# Editing a nanobody against a TnsA domain protein

The target is a TnsA endonuclease N-terminal domain-containing protein from Gammaproteobacteria.

Target sequence: MNFKDTFISESKPYKGRSKRDKFLSRVFGIFNEDIIRIWCENEKSPFTNLGRPTIYDNDGKHYTLDFLLKDKNGRVFVAEMKCEIEYQKYKYLELVSPTQLVHHSKKRAFSLFLELSNESQKYLVRCNASDEFSEITGTALVWGKVSAEGHSSVQKQHNISHIISLESVINDLQNWSDESFFEFVHEYRGWSEELFSGLLGKYA

Starting nanobody, numbered sequentially along the chain: QLQLVESGGGLVQAGGSMRLSCAASGSIINKALGWHRQAPGKQRELVAAISNGGIYYDDSVKGRFTISRDNTKNTVYLQMNSLKVEDTAVYYCARLRPITDRPPYWGQGTQVTVSS

This is the structural model for those sequences.
């Protein structure tokens, strides 16, 4: 799958996106987290998903992030997904520069994520599914499409242990012939057909 | 291998106070440590935890217990105020390790008994 070909119908800068591009981006946003969960369940995956982590700060306030990932060596990473395809800022589809994280760092949860990248034991991390606290090794950032320059520069500047591309995750699931992924895609296709058939009624 | 030894337990009347100590064999800098307790016939539960910049309290002890640490003495403390009979348990100190298939190392603990 090629994210630019799928989600961008034109290369020219415009004031807004086409109906097609906006529709596909929003539909994808409904299930992008599920794609990561399915990928982590495959035996060929580099990670196991332990569930959502909760981060406790110095005031005891808490914030829930997207994933707690364990690698094959038992190292644990707090992961956050930023696959936001903003209609006025097409450049957020592809990670090419560390400066793209500035927008997200305004939210406390993401600022804690970045602090944990530099100081992995700074805050307490709880796995919500097991109700257990864990030391972590670092952080992982999940993005839609990642350039080679984006991967190296973001990892270096923000000290993020792993940069994960959803485009690459989907290519893995296809190359592995993952049956859970195909069943998941067919299920959503079927539900979409039900919705549109209902809208058309007798003209379906 | 960080060794942790609990002390400071004993008998106290309800409403009283007590401070537990967790002495470490080495540096606790950049480590997360927790106080757990186990009452007779119950599962062990995390009561409080501390890291460099994070603090956690279970709802049952929030406002009554205070966790702190002294990095120069490699010691973590649990100050327990307004003690209740239901706080009666063996209290254990443990490092919060990465989630794995292996259980944490548990010491002997220190008995806290709260009488009515």
């Amino acid at each position: 799958m090629n994210f630019k070909d799928t989600f961008i119908s034109e290369s020219k800068p415009y004031k807004g996106r086409s109906k097609r591009d906006k529709f596909l981006s929003r539909v994808f946003g409904i299930f992008n987290e599920d794609i990561i969960r399915i990928w982590c369940e495959n035996e060929k995956s580099p990670f196991t998903n332990l569930g959502r982590p909760t981060i406790y700060d110095n005031d005891g306030k808490h914030y829930t992030l997207d994933f707690l990932l364990k690698d094959k060596n038992g190292r644990v990473f707090v992961a956050e997904m930023k696959c936001e395809i903003e209609y006025q800022k097409y450049k957020y589809l592809e990670l090419v520069s560390p400066t793209q994280l500035v927008h997200h760092s305004k939210k406390r949860a993401f600022s804690l994520f970045l602090e944990l990248s530099n100081e992995s034991q700074k805050y307490l991390v709880r796995c919500n599914a097991s109700d257990e606290f864990s030391e972590i090794t670092g952080t992982a950032l999940v993005w839609g499409k990642v350039s080679a320059e984006g991967h190296s520069s973001v990892q270096k500047q923000h000290n993020i242990s792993h940069i994960i591309s959803l485009e690459s995750v989907i290519n893995d699931l296809q190359n592995w012939s993952d049956e859970s992924f195909f069943e998941f895609v067919h299920e959503y296709r079927g539900w979409s057909e039900e919705l549109f058939s209902g809208l058309l009624g007798k003209y379906a | 291998q960080l060794q942790l030894v609990e002390s400071g337990g004993g008998l106290v009347q309800a409403g009283g106070s007590m401070r537990l100590s967790c002495a470490a064999s080495g540096s606790i800098i950049n480590k997360a440590l927790g106080w757990h307790r186990q009452a007779p016939g119950k599962q062990r539960e995390l009561v409080a935890a501390i890291s460099n910049g994070g603090i956690y309290y279970d709802d049952s002890v929030k406002g009554r217990f205070t966790i702190s640490r002294d990095n120069t003495k490699n010691t973590v403390y649990l100050q327990m105020n307004s003690l209740k009979v239901e706080d009666t348990a063996v209290y254990y100190c443990a490092r919060l390790r990465p989630i794995t298939d292996r259980p944490p190392y548990w010491g002997q603990g220190t008995q806290v008994t709260v009488s009515s």

All structures here are modeled, so every binding effect is a prediction rather than a measurement.

## Candidate 1

Is my colleague right that editing the binder from G to R at position 53, R to S at 97, I to V at 99 and T to D at 100 weakens binding?

Prediction: Yes, greatly. The binder has no reliable placement, leaving in doubt G53's backbone hydrogen bonds to target N58 and K122. No single edit can be blamed. The starting design remains the template, the best design so far, on which each candidate is built.

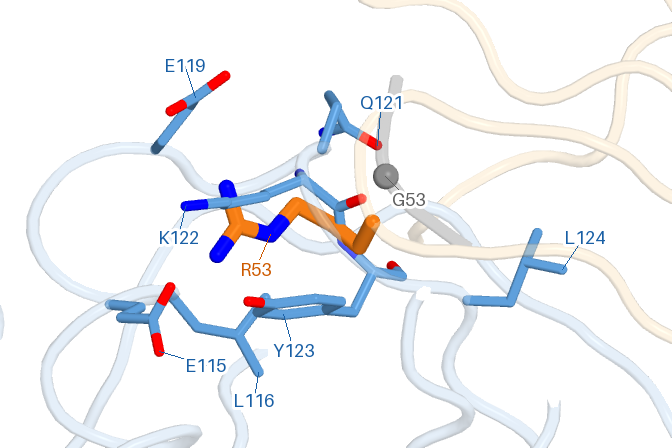
G to R at position 53, overlaid on the earlier pose near target K122 and Y123, with the old side chain gray, the new orange and target residues blue. Here and below, any dashes link polar atoms that lie close in one sampled model; the text follows the consensus of the predictions, so the two can differ.

## Candidate 2

True or false: P to Y at position 98 would outperform the template.

Prediction: True, it would, and it becomes the template. P98 rests against target E135, whereas Y98 only grazes target S134. The benefit may be indirect, since binder N30, S51 and N52 all gain contacts with target Q121.

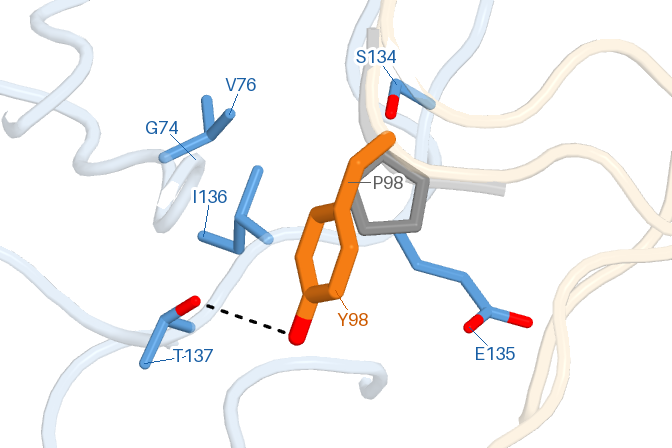
P to Y at position 98, near target S134 and E135.

## Candidate 3

Might G to A at position 54 with R to K at 97 be expected to bind more poorly?

Prediction: Yes, poorer binding is expected. A54 keeps the backbone bond to target K122 and adds packing against Y123 and L124, but binder I55 loses its backbone bond to target D57. Position 97 stays peripheral. The added methyl may disturb backbone pairing, though neither edit is isolated.

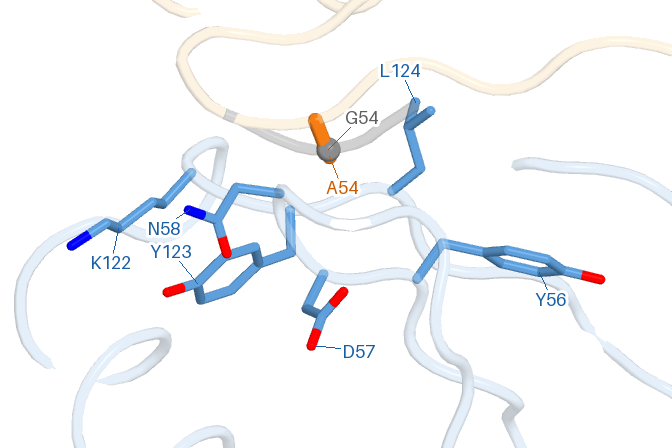
G to A at position 54, near target D57, K122 and L124.

## Candidate 4

Is binding enhanced by A to I at position 32?

Prediction: No, sharply diminished. I32 retains the backbone hydrogen bond to target E135 and adds packing against L124 and E135. These contacts do not explain the loss; perhaps a branched side chain strains the fit.

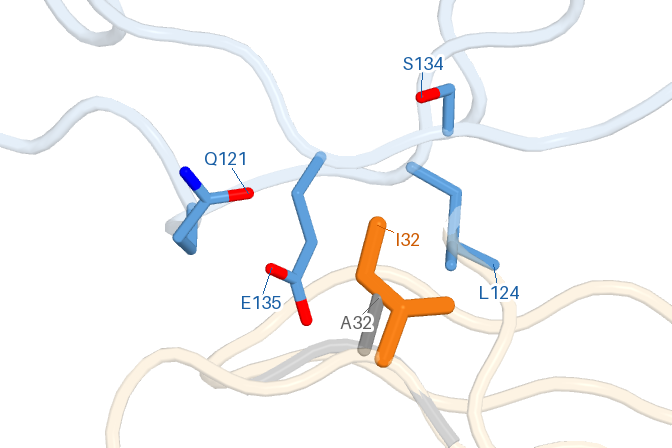
A to I at position 32, near target L124 and E135.

## Candidate 5

Would I regret ordering N to G at position 30, S to A at 51, G to A at 53 and R to K at 97?

Prediction: No, binding improves, and all four edits enter the template. A51 gives up serine's hydrogen bonds to the target backbone and lies against target Y123 as well as L124. A53 loses the bond to target N58 but keeps the one to K122 and adds packing there.

G30 and K97 make only glancing contact, and binder A32 and L96 lose hydrogen bonds to target E135. Small nonpolar groups plausibly suit the surface around target Y123, but the credit belongs to the set.

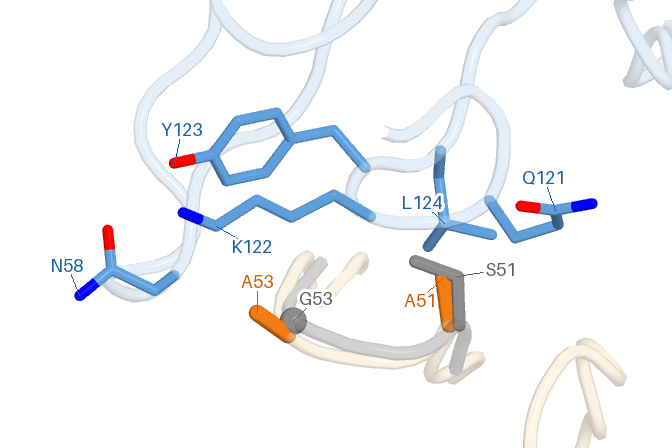
S to A at position 51 and G to A at 53, near target K122, Y123 and L124.

## Candidate 6

Is it correct that G to P at position 30, A to M at 49, Y to W at 98 and I to L at 99 together outperform the template?

Prediction: Incorrect; they underperform badly. M49 packs against target L124, but P30 has no lasting contact, W98 loses tyrosine's packing with target F133 and S134, and L99 loses the backbone bond to F133. A looser CDR3 loop may be responsible.

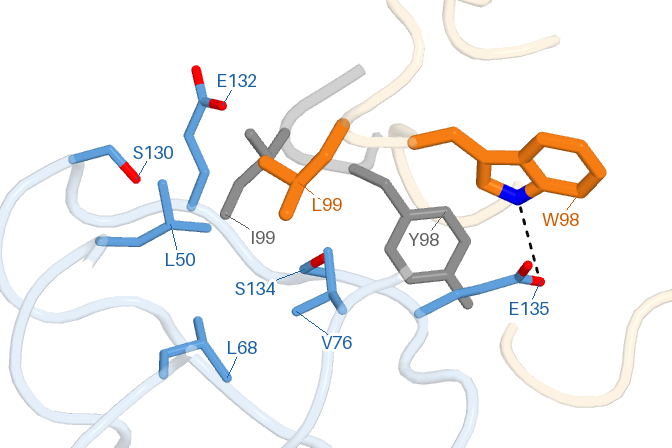
Y to W at position 98 and I to L at 99, near target V76, S134 and E135.

## Candidate 7

My colleague thinks A to R at position 53 binds more poorly than the template. Do you agree?

Prediction: Yes, binding is weaker. R53 preserves alanine's backbone bond and packing with target K122 and also reaches Y123. No lost contact explains this, though a positive charge beside that lysine may be unfavorable.

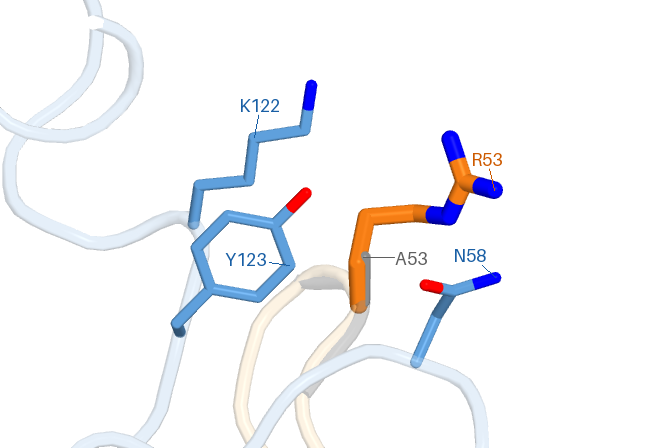
A to R at position 53, near target K122 and Y123.

## Candidate 8

True or false: A to I at position 49 with I to R at 55 would beat the template.

Prediction: False, it would underperform. I49 gains packing against target L124 and F133. R55 keeps the backbone bond to target D57 but trades packing at G60 for a hydrogen bond to N58. The contacts reveal no clear culprit.

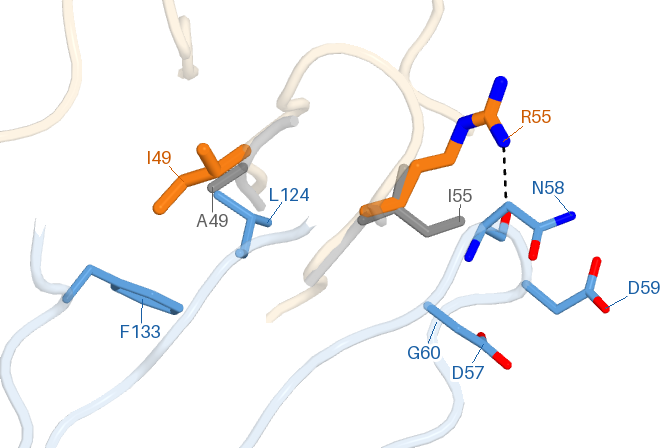
I to R at position 55 and A to I at 49, near target N58, G60 and F133.

## Candidate 9

Might N to S at position 52 be expected to weaken binding?

Prediction: No; binding should be similar, and the template keeps N52. Serine loses the backbone bond and packing with target Q121 but still touches K122 and hydrogen-bonds to E119. A small donor facing that carboxylate may suffice.

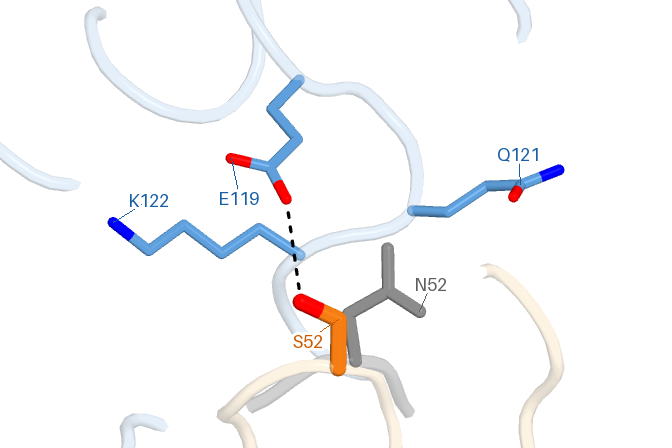
N to S at position 52, near target E119, Q121 and K122.

## Candidate 10

Does G to A at position 30 enhance binding?

Prediction: No, it is essentially unaltered, so the template stands. Alanine rests against target Q121, which glycine only brushes, but this small contact apparently adds little.

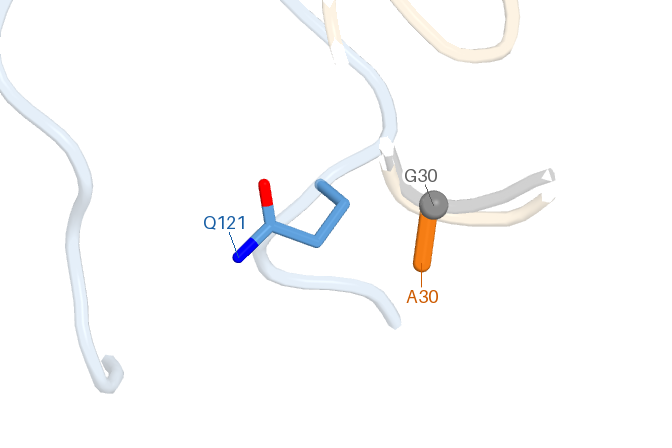
G to A at position 30, near target Q121.

## Candidate 11

Would I regret ordering G to D at position 30, Y to N at 56, L to V at 96 and Y to L at 98?

Prediction: Probably; binding gets much worse. D30 brings a negative charge close to target E119. N56 replaces tyrosine's packing against target R126 with a hydrogen bond. V96 still meets target F133, while L98 keeps only E135. Repulsion and reduced packing may outweigh a new salt bridge from binder K97 to target E132.

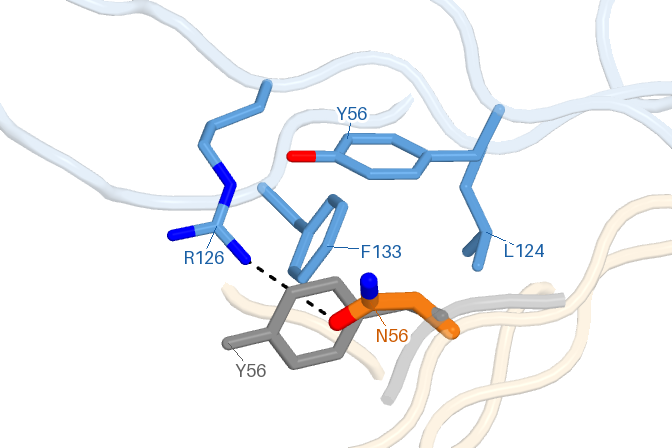
Y to N at binder position 56, near target Y56, R126 and F133.

## Candidate 12

Is it correct that G to N at position 30, A to W at 51, N to R at 52 and Y to I at 56 improve on the template?

Prediction: Incorrect; the candidate falls far short, with no dependable bound arrangement. In the template, A51 sits against target Y123 and L124, where tryptophan may not fit, but the other edits could also contribute.

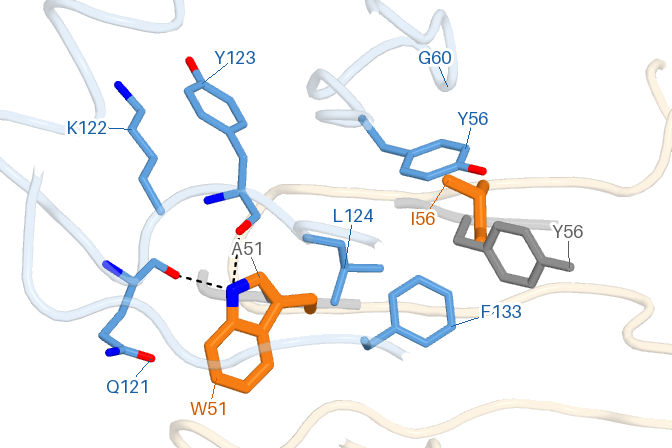
A to W at position 51 and Y to I at 56, near target Y123, L124 and F133.

## Candidate 13

Is it true, as my colleague suspects, that L to G at position 96 with Y to F at 98 binds more poorly?

Prediction: Yes, far more poorly. Glycine removes leucine's packing against target F133. F98 also leaves target F133 and S134, touching V76 and E135. Uncovering the F133 ring is a plausible cost, even though binder A49 now reaches it.

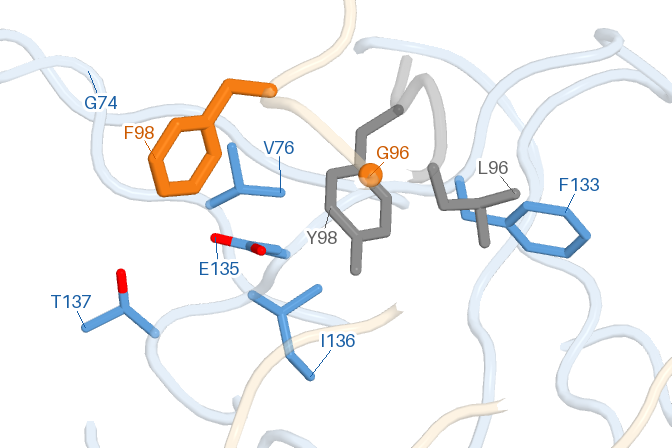
Y to F at position 98 and L to G at 96, with the old binder overlaid on the new pose, near target V76 and F133.

## Candidate 14

True or false: A to G at position 53 with Y to P at 98 would outperform the template.

Prediction: False, it would bind less well. G53 keeps the backbone bond to target K122 but loses the packing, and P98 retains target E135 while releasing F133 and S134. Either loss could matter.

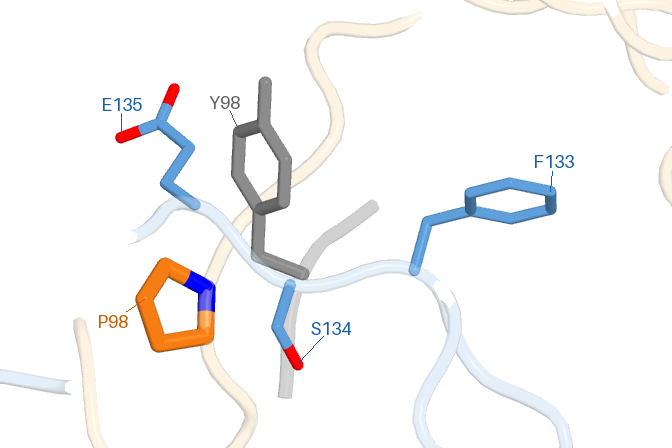
Y to P at position 98, near target F133, S134 and E135.

## Candidate 15

Might G to H at position 54 with I to L at 99 bind more poorly?

Prediction: Yes, much poorer binding is expected, and no convincing complex forms. The template's G54 and I99 make backbone bonds to target K122 and F133, respectively. Histidine may crowd the first pairing, although its effect is not isolated.

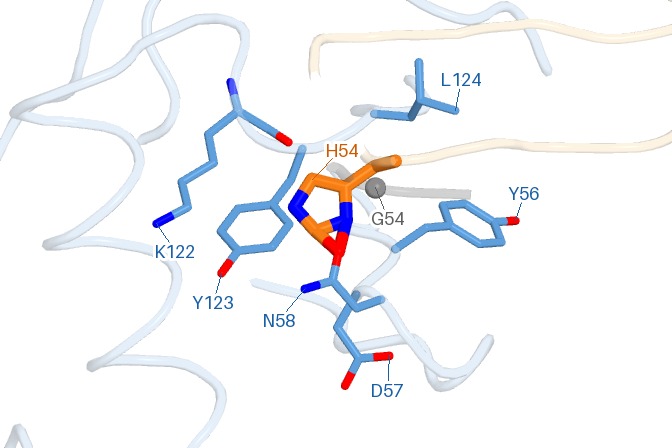
G to H at position 54, near target N58, K122 and Y123.

## Candidate 16

Is binding enhanced by I to P at position 55?

Prediction: No, greatly diminished, and the binder's placement becomes uncertain. I55 pairs its backbone with target D57 and leans on G60. Proline lacks an amide hydrogen and restricts backbone shape, so it probably disrupts that pairing.

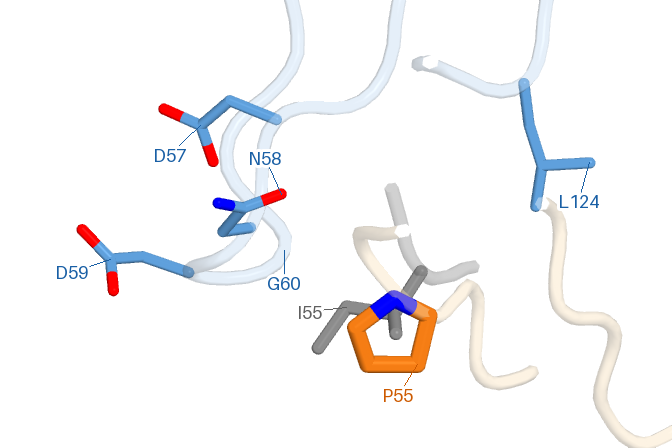
I to P at position 55, near target D57 and G60.

## Candidate 17

Is I to F at position 50, G to Y at 54, I to K at 55 and K to F at 97 a combination I'd regret ordering?

Prediction: Probably; binding drops steeply, with no trustworthy bound structure. I50 and K97 are marginal contacts in the template, while G54 and I55 bond to target K122 and D57. Disturbing that pair is a reasonable but unproven explanation.

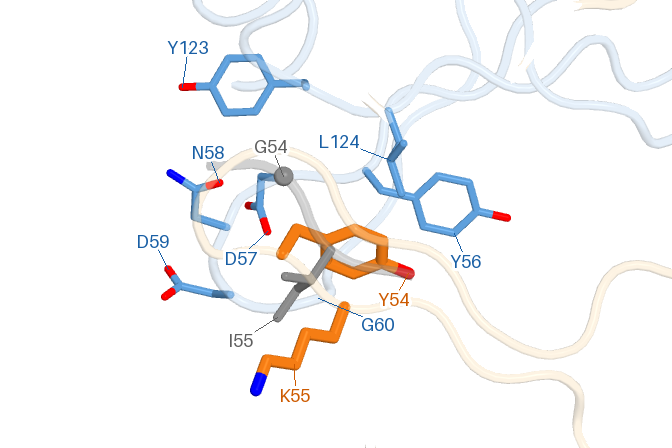
G to Y at position 54 and I to K at 55, near target D57, G60 and Y123.

## Candidate 18

Is it correct that G to N at position 30 with Y to P at 98 outperforms the template?

Prediction: Correct; it does, and both edits are kept. N30 regains packing against target Q121, while P98 only skims E135. Binder A32 and K97 gain backbone bonds to target E135, and K97 forms a salt bridge with E132. Proline also appears in the weaker candidate 14, so its value may depend on the accompanying residues.

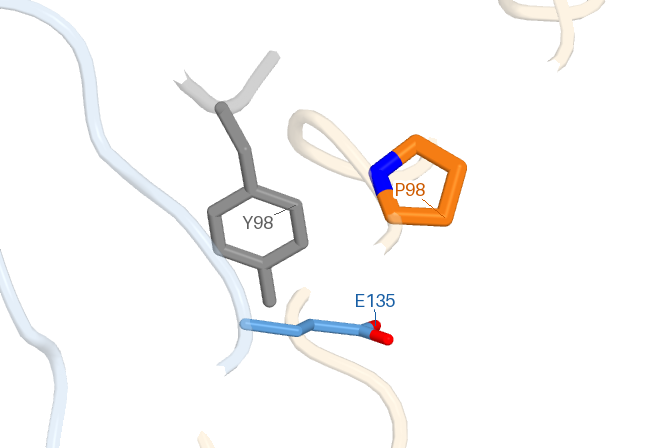
Y to P at position 98, with the old binder overlaid on the new pose, near target E135.

## What this target wants

Candidate 18 is the best design overall: QLQLVESGGGLVQAGGSMRLSCAASGSIINKALGWHRQAPGKQRELVAAIANAGIYYDDSVKGRFTISRDNTKNTVYLQMNSLKVEDTAVYYCARLKPITDRPPYWGQGTQVTVSS

Its modeled interface is confident, and its predicted binding is far better than the starting design's. The net edits are S to A at position 51, G to A at 53 and R to K at 97.

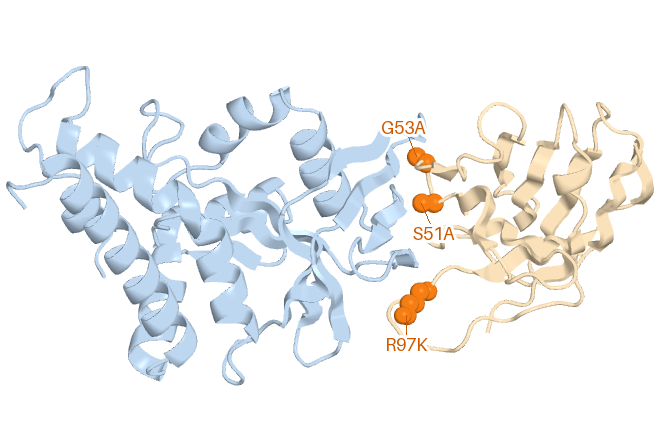
The final complex, target pale blue and binder pale orange, with side chains that differ from the start as orange spheres.

The predictions favor a compact CDR2 loop that pairs its backbone with target D57, Q121 and K122. That means alanine at binder positions 51 and 53, asparagine or serine at 52 facing target E119, glycine at 54 and isoleucine at 55.

They also favor hydrophobic cover for target F133 from binder L46, Y56 and L96, and positive side chains at binder 95 and 97 opposite target E135 and E132. Binder I99 adds nonpolar packing along target E135 to T137, and N30 and P98 work well together.

The single edits to avoid are isoleucine at 32, arginine at 53 and proline at 55. Combined edits also argue, less directly, against bulk at 49, 51 or 54, negative charge at 30 and smaller side chains at 56 or 96. Extra contacts alone do not ensure better predicted binding.